# Reading a helical face: nanobody mutations against an NYN domain-containing protein

An aspartate sits on a helix of the target, in the middle of the surface where this nanobody is modelled to dock. It offers a negative charge and a partner for hydrogen bonds, while much of the surface around it is greasy. A binder here has to satisfy both characters at once.

The target is an NYN domain-containing protein from the fungus Rhizophagus. The structures and the outcomes below all come from computation; nothing was measured at the bench.

Target sequence: MATVNEGLLRIGNWIIMFDLGATALRRSYGSHSRAYQDISQIMAYYGFVRIQYSVYRHPTGCPLMIACAAIINIRGLHWTAGNFQGNPHVREIRIAIQRSQAMVMTPFVRGGPLPFIPLW

Starting nanobody: QVQLQESGGGLVQAGGSLRLSCAASGTISSINTMGWYRQAPGKEREFVAAILSFGLPEYADSVKGRFTISRDNAKNTVYLQMNSLKPEDTAVYYCAVRVGNLVTFTVEDYWGQGTQVTVSS

The two are predicted to dock like this:
């Protein structure tokens, strides 16, 4: 009997970030563009909007369960779990939450690195 | 935990049509993908088509435009309509179901026994 993790009910403007092995995908399937299209269609179904090349955000907010459902659908695609000669088709995929708190920019103004953007 | 029953294979002439069916029984979460793979003698199993629970289909390039995948969620059944069949489509066709699990954050694969499709010239 399965139980739902209570953290899956947490509402947020979830961000899904990924990094694909485009060369590995081209070697395995002749093209990598279909993989981005597959992800785009799944993200659209769950209400995510692309904000950068490989970054999607839920603009109105949703339970974490919805972000996880999107990733499970992505994992269910025929190409995601595979590799070409040990080079994975999906190098990285993560869920993060965008927070509405002020970021401390003082080190950056002084010539330091950009501030850390919190992830949970 | 999921049992798959395939049907609809057989011998057909080139240019003909066949319709494969696969009924899934057992406990299936709402996050699942149903599809078809095939394996010709001496070759590795290859992807043919899949359809997500919300109806998004996907096809291998070699069958796009000739094959149509569909599903009936009330019956937990996936169908593959195969038109304009060619001798190179000859293979054992396997039903596959991938079931997502939100508790364990995993995907589990279930496979049918396979059904032979033979396309004669």
């Amino acid at each position: 009997m399965a139980t739902v993790n209570e953290g899956l009910l947490r509402i947020g403007n979830w961000i899904i970030m990924f990094d694909l092995g485009a060369t590995a995908l081209r070697r395995s399937y002749g093209s990598h563009s279909r993989a981005y299209q597959d992800i785009s269609q799944i993200m659209a179904y769950y209400g995510f909007v692309r904000i950068q090349y490989s970054v999607y955000r839920h603009p109105t907010g949703c339970p974490l369960m919805i972000a996880c459902a999107a990733i499970i659908n992505i994992r269910g695609l025929h190409w995601t779990a595979g590799n070409f000669q040990g080079n994975p088709h999906v190098r990285e995929i993560r869920i993060a939450i965008q927070r509405s708190q002020a970021m401390v920019m003082t080190p950056f103004v002084r010539g330091g690195p950009l501030p850390f953007i919190p992830l949970w | 935990q999921v049992q798959l029953q395939e049907s609809g294979g057989g011998l057909v002439q080139a240019g003909g049509s066949l319709r494969l069916s696969c009924a899934a029984s057992g406990t299936i979460s709402s996050i699942n993908t149903m599809g078809w793979y095939r394996q010709a003698p001496g070759k590795e199993r290859e992807f043919v088509a899949a359809i997500l629970s919300f109806g998004l289909p996907e096809y291998a390039d070699s069958v796009k435009g000739r094959f149509t995948i569909s599903r009936d969620n009330a019956k937990n059944t996936v169908y593959l309509q195969m038109n304009s069949l060619k001798p190179e489509d000859t293979a054992v066709y396997y039903c596959a179901v991938r079931v997502g699990n939100l508790v364990t954050f995993t995907v589990e694969d279930y496979w049918g026994q396979g059904t032979q499709v033979t396309v004669s010239s």

Residues are numbered sequentially along each chain, not by an antibody scheme. The aspartate is the target's Asp38. At the start, the binder approaches it with Glu58 in the second binding loop, which also hydrogen-bonds to the target's His78. Phe54 and Leu52 of the same loop rest on the target's Ile42, and the third loop lays Leu102 and Phe105 over Cys68 and Ile72. Each variant below is compared with the incumbent, the best design so far.

## Leu56Tyr

Would Leu56Tyr, in the second loop, be a step backward for this binder? No, it is predicted to be a step forward, and it becomes the incumbent. Leu56 touches only the target's Gln41. Tyr56 keeps that contact, adds Asp38, and hydrogen-bonds to it. The likely reason is that tyrosine brings both a broad ring and a polar group to a spot where leucine has nothing to offer an acid.

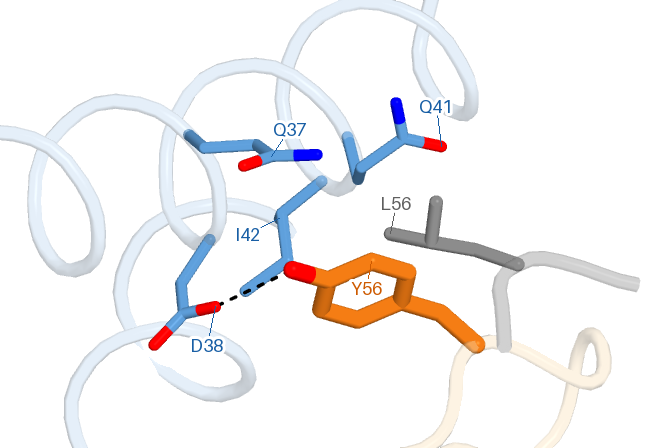
Close-up of Leu56Tyr with the target's Gln37, Asp38, Gln41 and Ile42; the old side chain is gray, the new one orange and the target's residues blue. Only one of the repeated predictions is pictured each time, with dashes for its possible hydrogen bonds; only those that persist from model to model count as bonds in the text.

## Tyr56Ile + Phe105Asn

Is the Tyr56Ile + Phe105Asn variant a weaker or stronger partner for the target? Much weaker, according to the prediction, so the incumbent stays. Tyr56 holds Asp38 and Gln41, while Phe105, in the third loop, sits among the target's Leu8, Cys68, Met103, Leu114, Pro115 and Ile117. The model finds no placement it trusts for the variant. Isoleucine cannot hydrogen-bond through its side chain, and asparagine is a polar group facing a greasy pocket; either could hurt, and the pair cannot say which does.

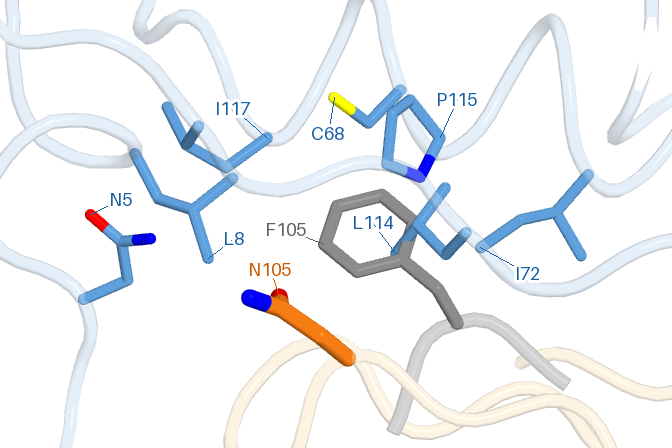
Close-up of Phe105Asn with the target's Asn5, Leu8, Cys68, Ile72, Leu114, Pro115 and Ile117.

## Glu58Arg

With respect to the target, is the Glu58Arg variant predicted to be an improvement on the incumbent? No, the two come out roughly equal, and the incumbent stays. Glu58 hydrogen-bonds to the target's His78 but lies near Asp38, a like charge. Arg58 reverses the bargain: it forms a salt bridge with Asp38, loses His78, and comes close to the target's positively charged Arg34. Gains and losses plausibly cancel.

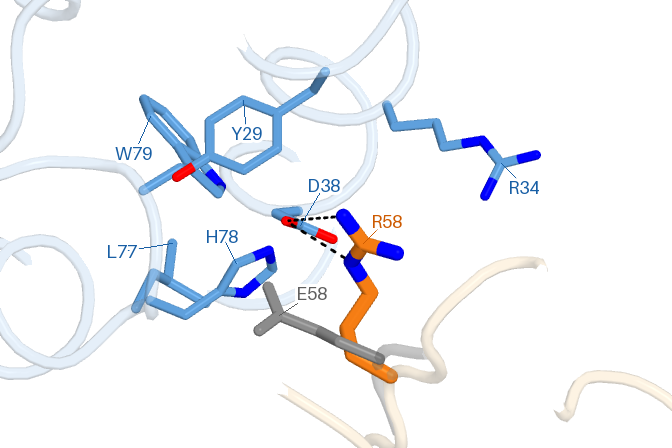
Close-up of Glu58Arg with the target's Tyr29, Arg34, Asp38, Leu77, His78 and Trp79.

## Val103Gly

Would Val103Gly, in the third loop, be a step backward? It is more like standing still, by prediction, and the incumbent is kept. Val103 has no lasting contact with the target in the incumbent, and neither does Gly103. Trimming a side chain that does little at the interface probably costs little.

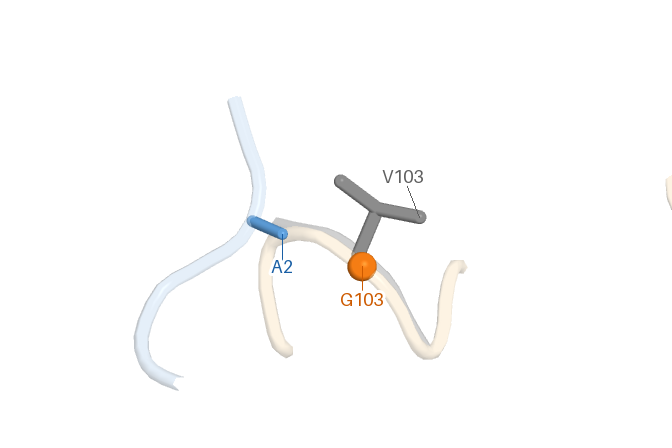
Close-up of Val103Gly with the target's Ala2.

## Phe54Arg

Is the Phe54Arg variant a weaker or stronger partner for the target? Far weaker, the computation suggests, and the incumbent stands. Phe54, in the second loop, nestles against the target's Gln41, Ile42 and Tyr45. With arginine there, the model no longer gives a dependable pose. A likely reason is that a charged side chain is a poor replacement for an aromatic ring beside isoleucine and tyrosine.

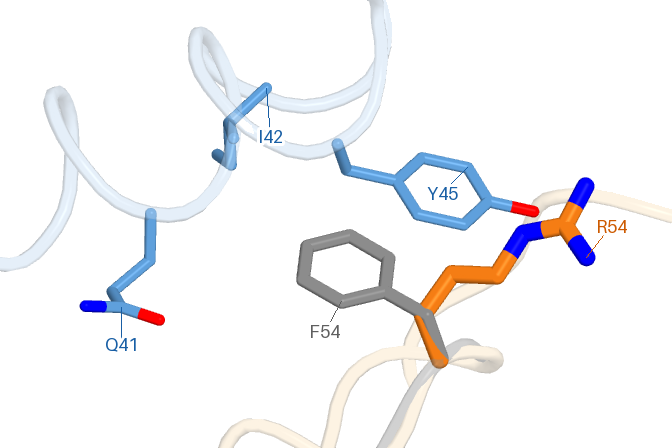
Close-up of Phe54Arg, with the variant laid onto the earlier design's pose, and the target's Gln41, Ile42 and Tyr45.

## Phe54Trp + Arg98Ser + Leu102Tyr

Would you kindly say whether the Phe54Trp + Arg98Ser + Leu102Tyr variant is predicted to improve on the incumbent? No, it is a large step backward, and the incumbent remains. Trp54 still reaches the target's Ile42 and Tyr45. Ser98 loses Arg98's contact with Gly76 and its hydrogen bond to that residue's backbone. Tyr102 touches Met65 where Leu102 covers Cys68, Ala69 and Ile72. The shorter serine and the lost greasy contacts are both plausible culprits, but three mutations together leave the blame shared.

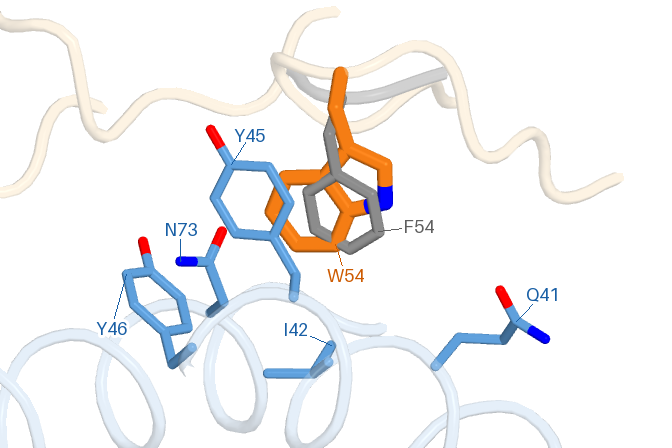
Close-up of Phe54Trp with the target's Gln41, Ile42, Tyr45, Tyr46 and Asn73.

## Tyr56Phe + Leu102Phe

Would Tyr56Phe + Leu102Phe be a step backward for this binder? Yes, predicted binding worsens greatly, and the incumbent holds. Phe56 keeps the ring of Tyr56 but lacks the hydroxyl, so it cannot reproduce the side-chain hydrogen bond to Asp38. Leu102 sits on the target's Cys68, Ala69 and Ile72, where phenylalanine is bulkier. No reliable pose emerges, so the two effects cannot be told apart.

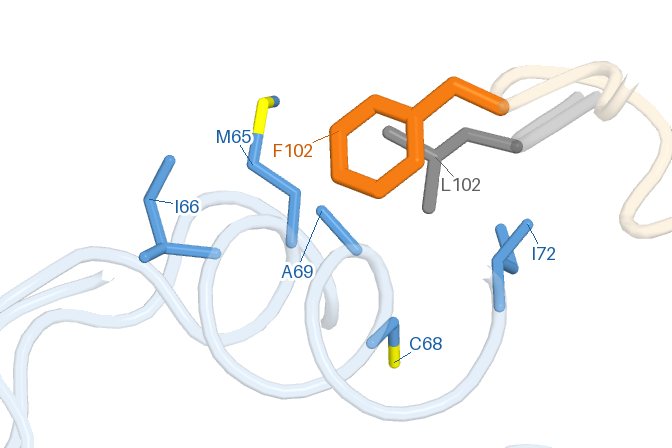
Close-up of Leu102Phe with the target's Met65, Ile66, Cys68, Ala69 and Ile72.

## Phe54Asp + Leu102Tyr

Is the Phe54Asp + Leu102Tyr variant a weaker or stronger partner? Much weaker, in the model's estimate, and the incumbent is unchanged. Phe54 rests on Gln41, Ile42 and Tyr45, and Leu102 on Cys68, Ala69 and Ile72. The variant has no placement solid enough to read contacts from. Aspartate puts a charge where a greasy ring had been, a probable liability, though Leu102Tyr may share the cost.

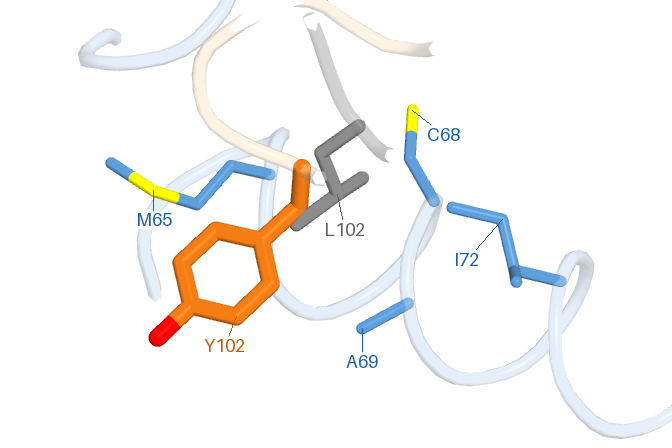
Close-up of Leu102Tyr with the target's Met65, Cys68, Ala69 and Ile72.

## Ile31Leu + Glu58Arg + Arg98Lys

With respect to the target, is the Ile31Leu + Glu58Arg + Arg98Lys variant predicted to be better than the incumbent? Yes, an improvement, and it takes over as the incumbent. In the first loop, Leu31 keeps Ile31's contacts with the target's Ala69 and Ile72. Arg58 again trades the His78 hydrogen bond for a salt bridge with Asp38. Lys98 still touches Gly76 but loses the hydrogen bond to its backbone, and stays near the like-charged Arg75. These contacts do not clearly explain the gain, and no single mutation can claim it.

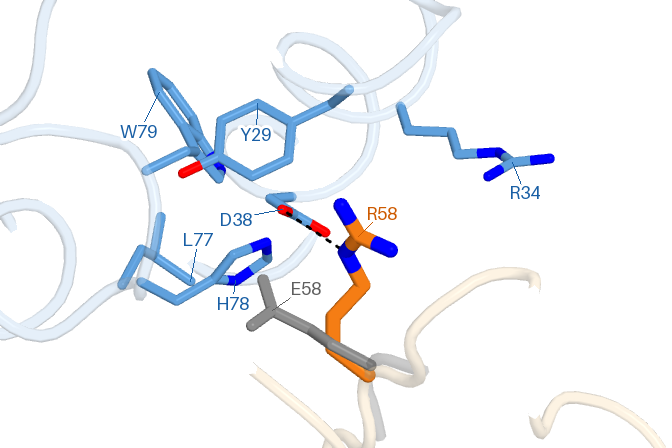
Close-up of Glu58Arg with the target's Tyr29, Arg34, Asp38, Leu77, His78 and Trp79.

## Leu102Phe

Would Leu102Phe on its own be a step backward? Yes, binding is predicted to worsen, and the incumbent stays. Oddly, Phe102 keeps Leu102's contacts with Cys68, Ala69 and Ile72 and adds Met65. The contacts therefore don't account for the result; the larger ring may simply fit less comfortably.

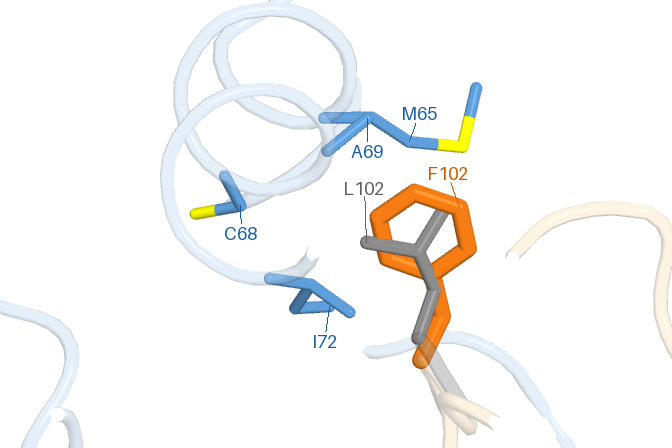
Close-up of Leu102Phe with the target's Met65, Cys68, Ala69 and Ile72.

## Thr33Leu + Phe105Leu

Is the Thr33Leu + Phe105Leu variant a weaker or stronger partner for the target? Apparently neither: the prediction is about level, and the incumbent is kept. Leu33, in the first loop, settles on Gly76 and Leu77, where Thr33 makes only a glancing contact. Leu105 gives up Cys68, Ile72, Met105 and Phe108 but keeps Leu114 and picks up Leu8 and Ile117. One greasy side chain standing in for another may explain why little changes.

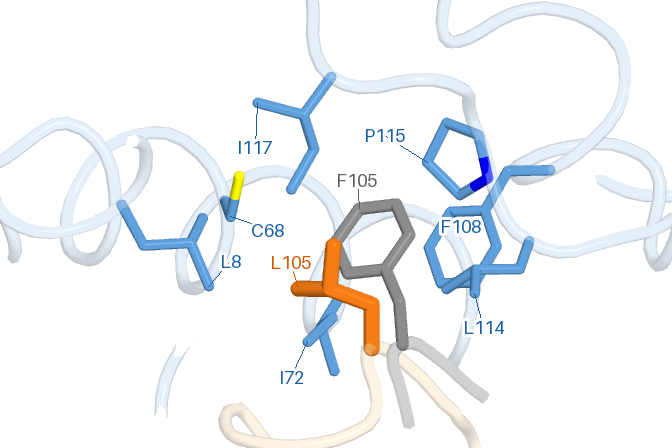
Close-up of Phe105Leu with the target's Leu8, Cys68, Ile72, Phe108, Leu114, Pro115 and Ile117.

## Arg58Glu + Val107Tyr

Would you kindly say whether the Arg58Glu + Val107Tyr variant is predicted to improve on the incumbent? Yes, it is an improvement, and it becomes the incumbent. Glu58 gives up the salt bridge with Asp38 but hydrogen-bonds to His78, through both its side chain and its backbone, and touches Leu77. In the third loop, Tyr107 keeps Val107's contacts with Arg75 and Phe108 and adds Ile72. Tyrosine's larger surface plausibly helps, but the two mutations arrive together.

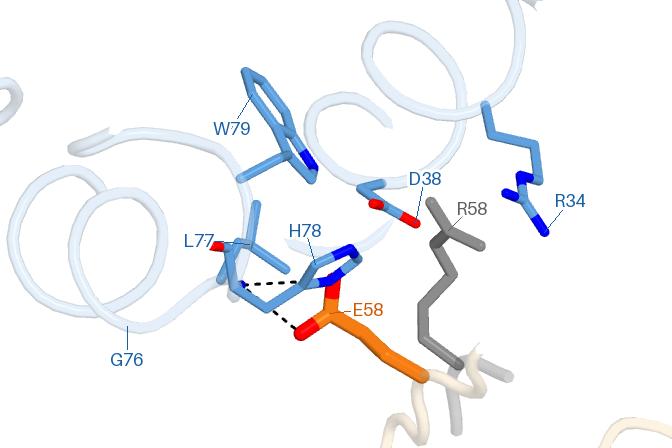
Close-up of Arg58Glu with the target's Arg34, Asp38, Gly76, Leu77, His78 and Trp79.

## Tyr107Leu

Would Tyr107Leu be a step backward for this binder? Yes, the predicted binding is worse, and the incumbent stays. Tyr107 spans the target's Ile72, Arg75 and Phe108; Leu107 keeps only Arg75. The smaller side chain, with no aromatic ring, likely covers too little here. The binder's Asp61 also loses its salt bridge with the target's Arg34.

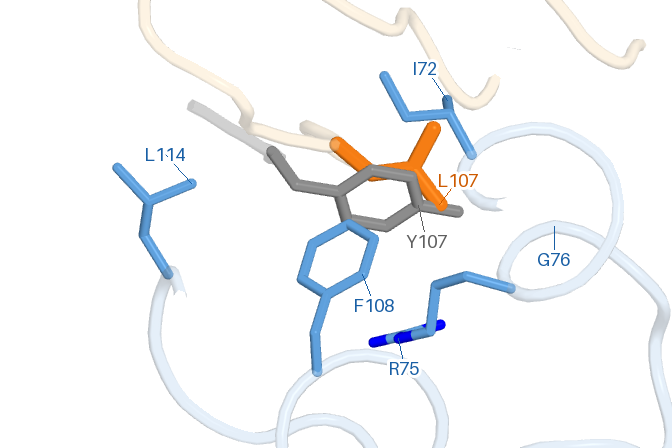
Close-up of Tyr107Leu with the target's Ile72, Arg75, Gly76, Phe108 and Leu114.

## Tyr56Leu + Tyr107Val

Is the Tyr56Leu + Tyr107Val variant a weaker or stronger partner? Far weaker, it is predicted, and the incumbent holds. Leu56 keeps Gln41 but loses Asp38 and the hydrogen bond to it. Val107 keeps Arg75 and Phe108 but drops Ile72. Both changes shed tyrosine's size and polar group, which may explain the fall, though their shares cannot be separated.

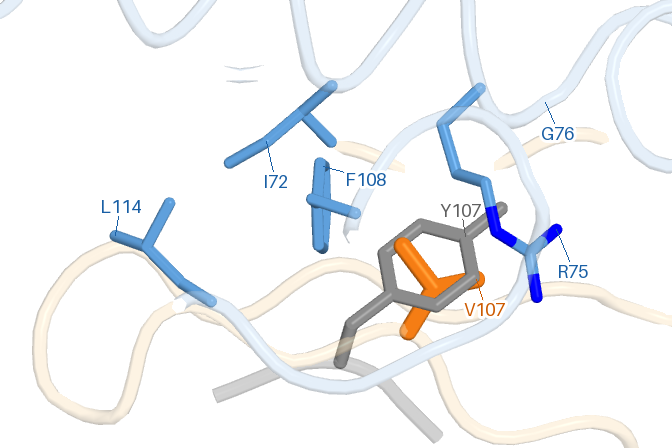
Close-up of Tyr107Val with the target's Ile72, Arg75, Gly76, Phe108 and Leu114.

## Tyr56Asn + Gly100Met

With respect to the target, is the Tyr56Asn + Gly100Met variant expected to beat the incumbent? No, it falls far behind in the prediction, and the incumbent remains. Asn56 is polar but much smaller than Tyr56, which holds Asp38 and Gln41. Gly100, in the third loop, only grazes Ile72, and methionine adds bulk there. Without a trustworthy pose, either mutation could be to blame.

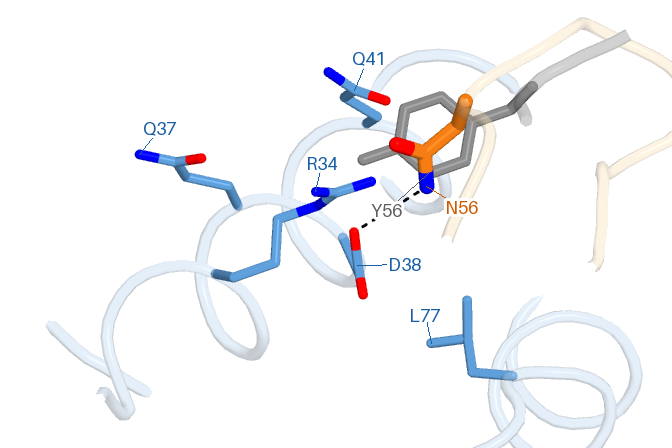
Close-up of Tyr56Asn with the target's Arg34, Gln37, Asp38, Gln41 and Leu77.

## Leu31Tyr + Phe54Leu + Glu58Phe

Would Leu31Tyr + Phe54Leu + Glu58Phe be a step backward? Yes, predicted binding drops sharply, and the incumbent stays. Tyr31 keeps Ala69 but loses Ile72; Leu54 keeps Tyr45 but loses Ile42. Phe58 still touches Leu77 and His78, without the hydrogen bonds to His78. Less greasy contact and less hydrogen bonding fit the decline, but the three mutations share it.

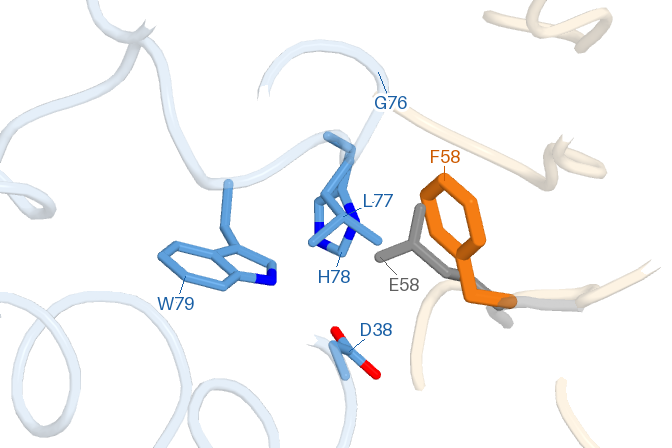
Close-up of Glu58Phe with the target's Asp38, Gly76, Leu77, His78 and Trp79.

## The best design

The best design overall is the one that arose with Arg58Glu + Val107Tyr. It differs from the start by Ile31Leu, Leu56Tyr, Arg98Lys and Val107Tyr, and is predicted to be far better than it.

Final nanobody: QVQLQESGGGLVQAGGSLRLSCAASGTISSLNTMGWYRQAPGKEREFVAAILSFGYPEYADSVKGRFTISRDNAKNTVYLQMNSLKPEDTAVYYCAVKVGNLVTFTYEDYWGQGTQVTVSS

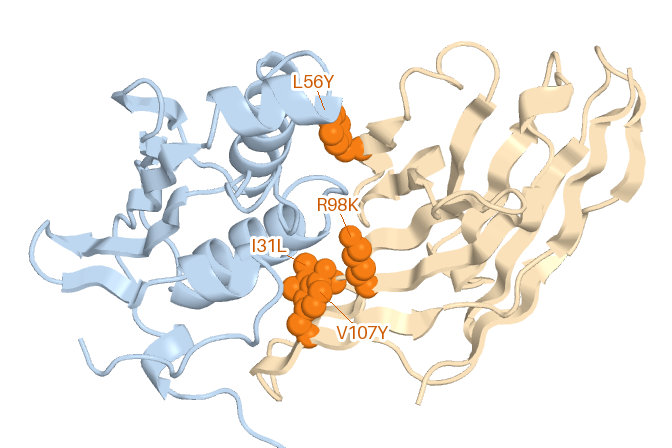
The whole final complex, with the target pale blue, the binder pale orange, and the side chains that differ from the start shown as orange spheres.

## What this target wants from a binder

Beside Asp38 and Gln41, the predictions favor tyrosine at binder position 56. It improves on leucine by itself, and every variant that removes it does far worse, though always with another mutation alongside. Position 54 favors phenylalanine against Ile42 and Tyr45. Arginine alone is strongly disfavored there, while aspartate, tryptophan and leucine were tried only in groups that failed badly.

In the third loop, position 102 favors leucine, since phenylalanine alone is predicted to be worse. Position 107 favors tyrosine across Ile72, Arg75 and Phe108, and leucine alone falls short. Position 105 appears to want a greasy side chain: leucine came out level with phenylalanine, alongside Thr33Leu, whereas asparagine appeared in a far worse pair. Position 103 seems tolerant.

Other preferences are softer. Position 58 accepts glutamate or arginine about equally when only that residue changes, so satisfying His78 or Asp38 can each work; phenylalanine appeared only in a failed trio. Leu31 and Lys98 came in with a winning group and remain unproven individually. Asp61's salt bridge with Arg34 is worth preserving, as it is present in the best design.

The overall advice, as the predictions have it, is to meet Asp38 with a large side chain that can hydrogen-bond, cover the greasy patches with well-fitted hydrophobic and aromatic groups, and avoid placing charge against Ile42 and Tyr45.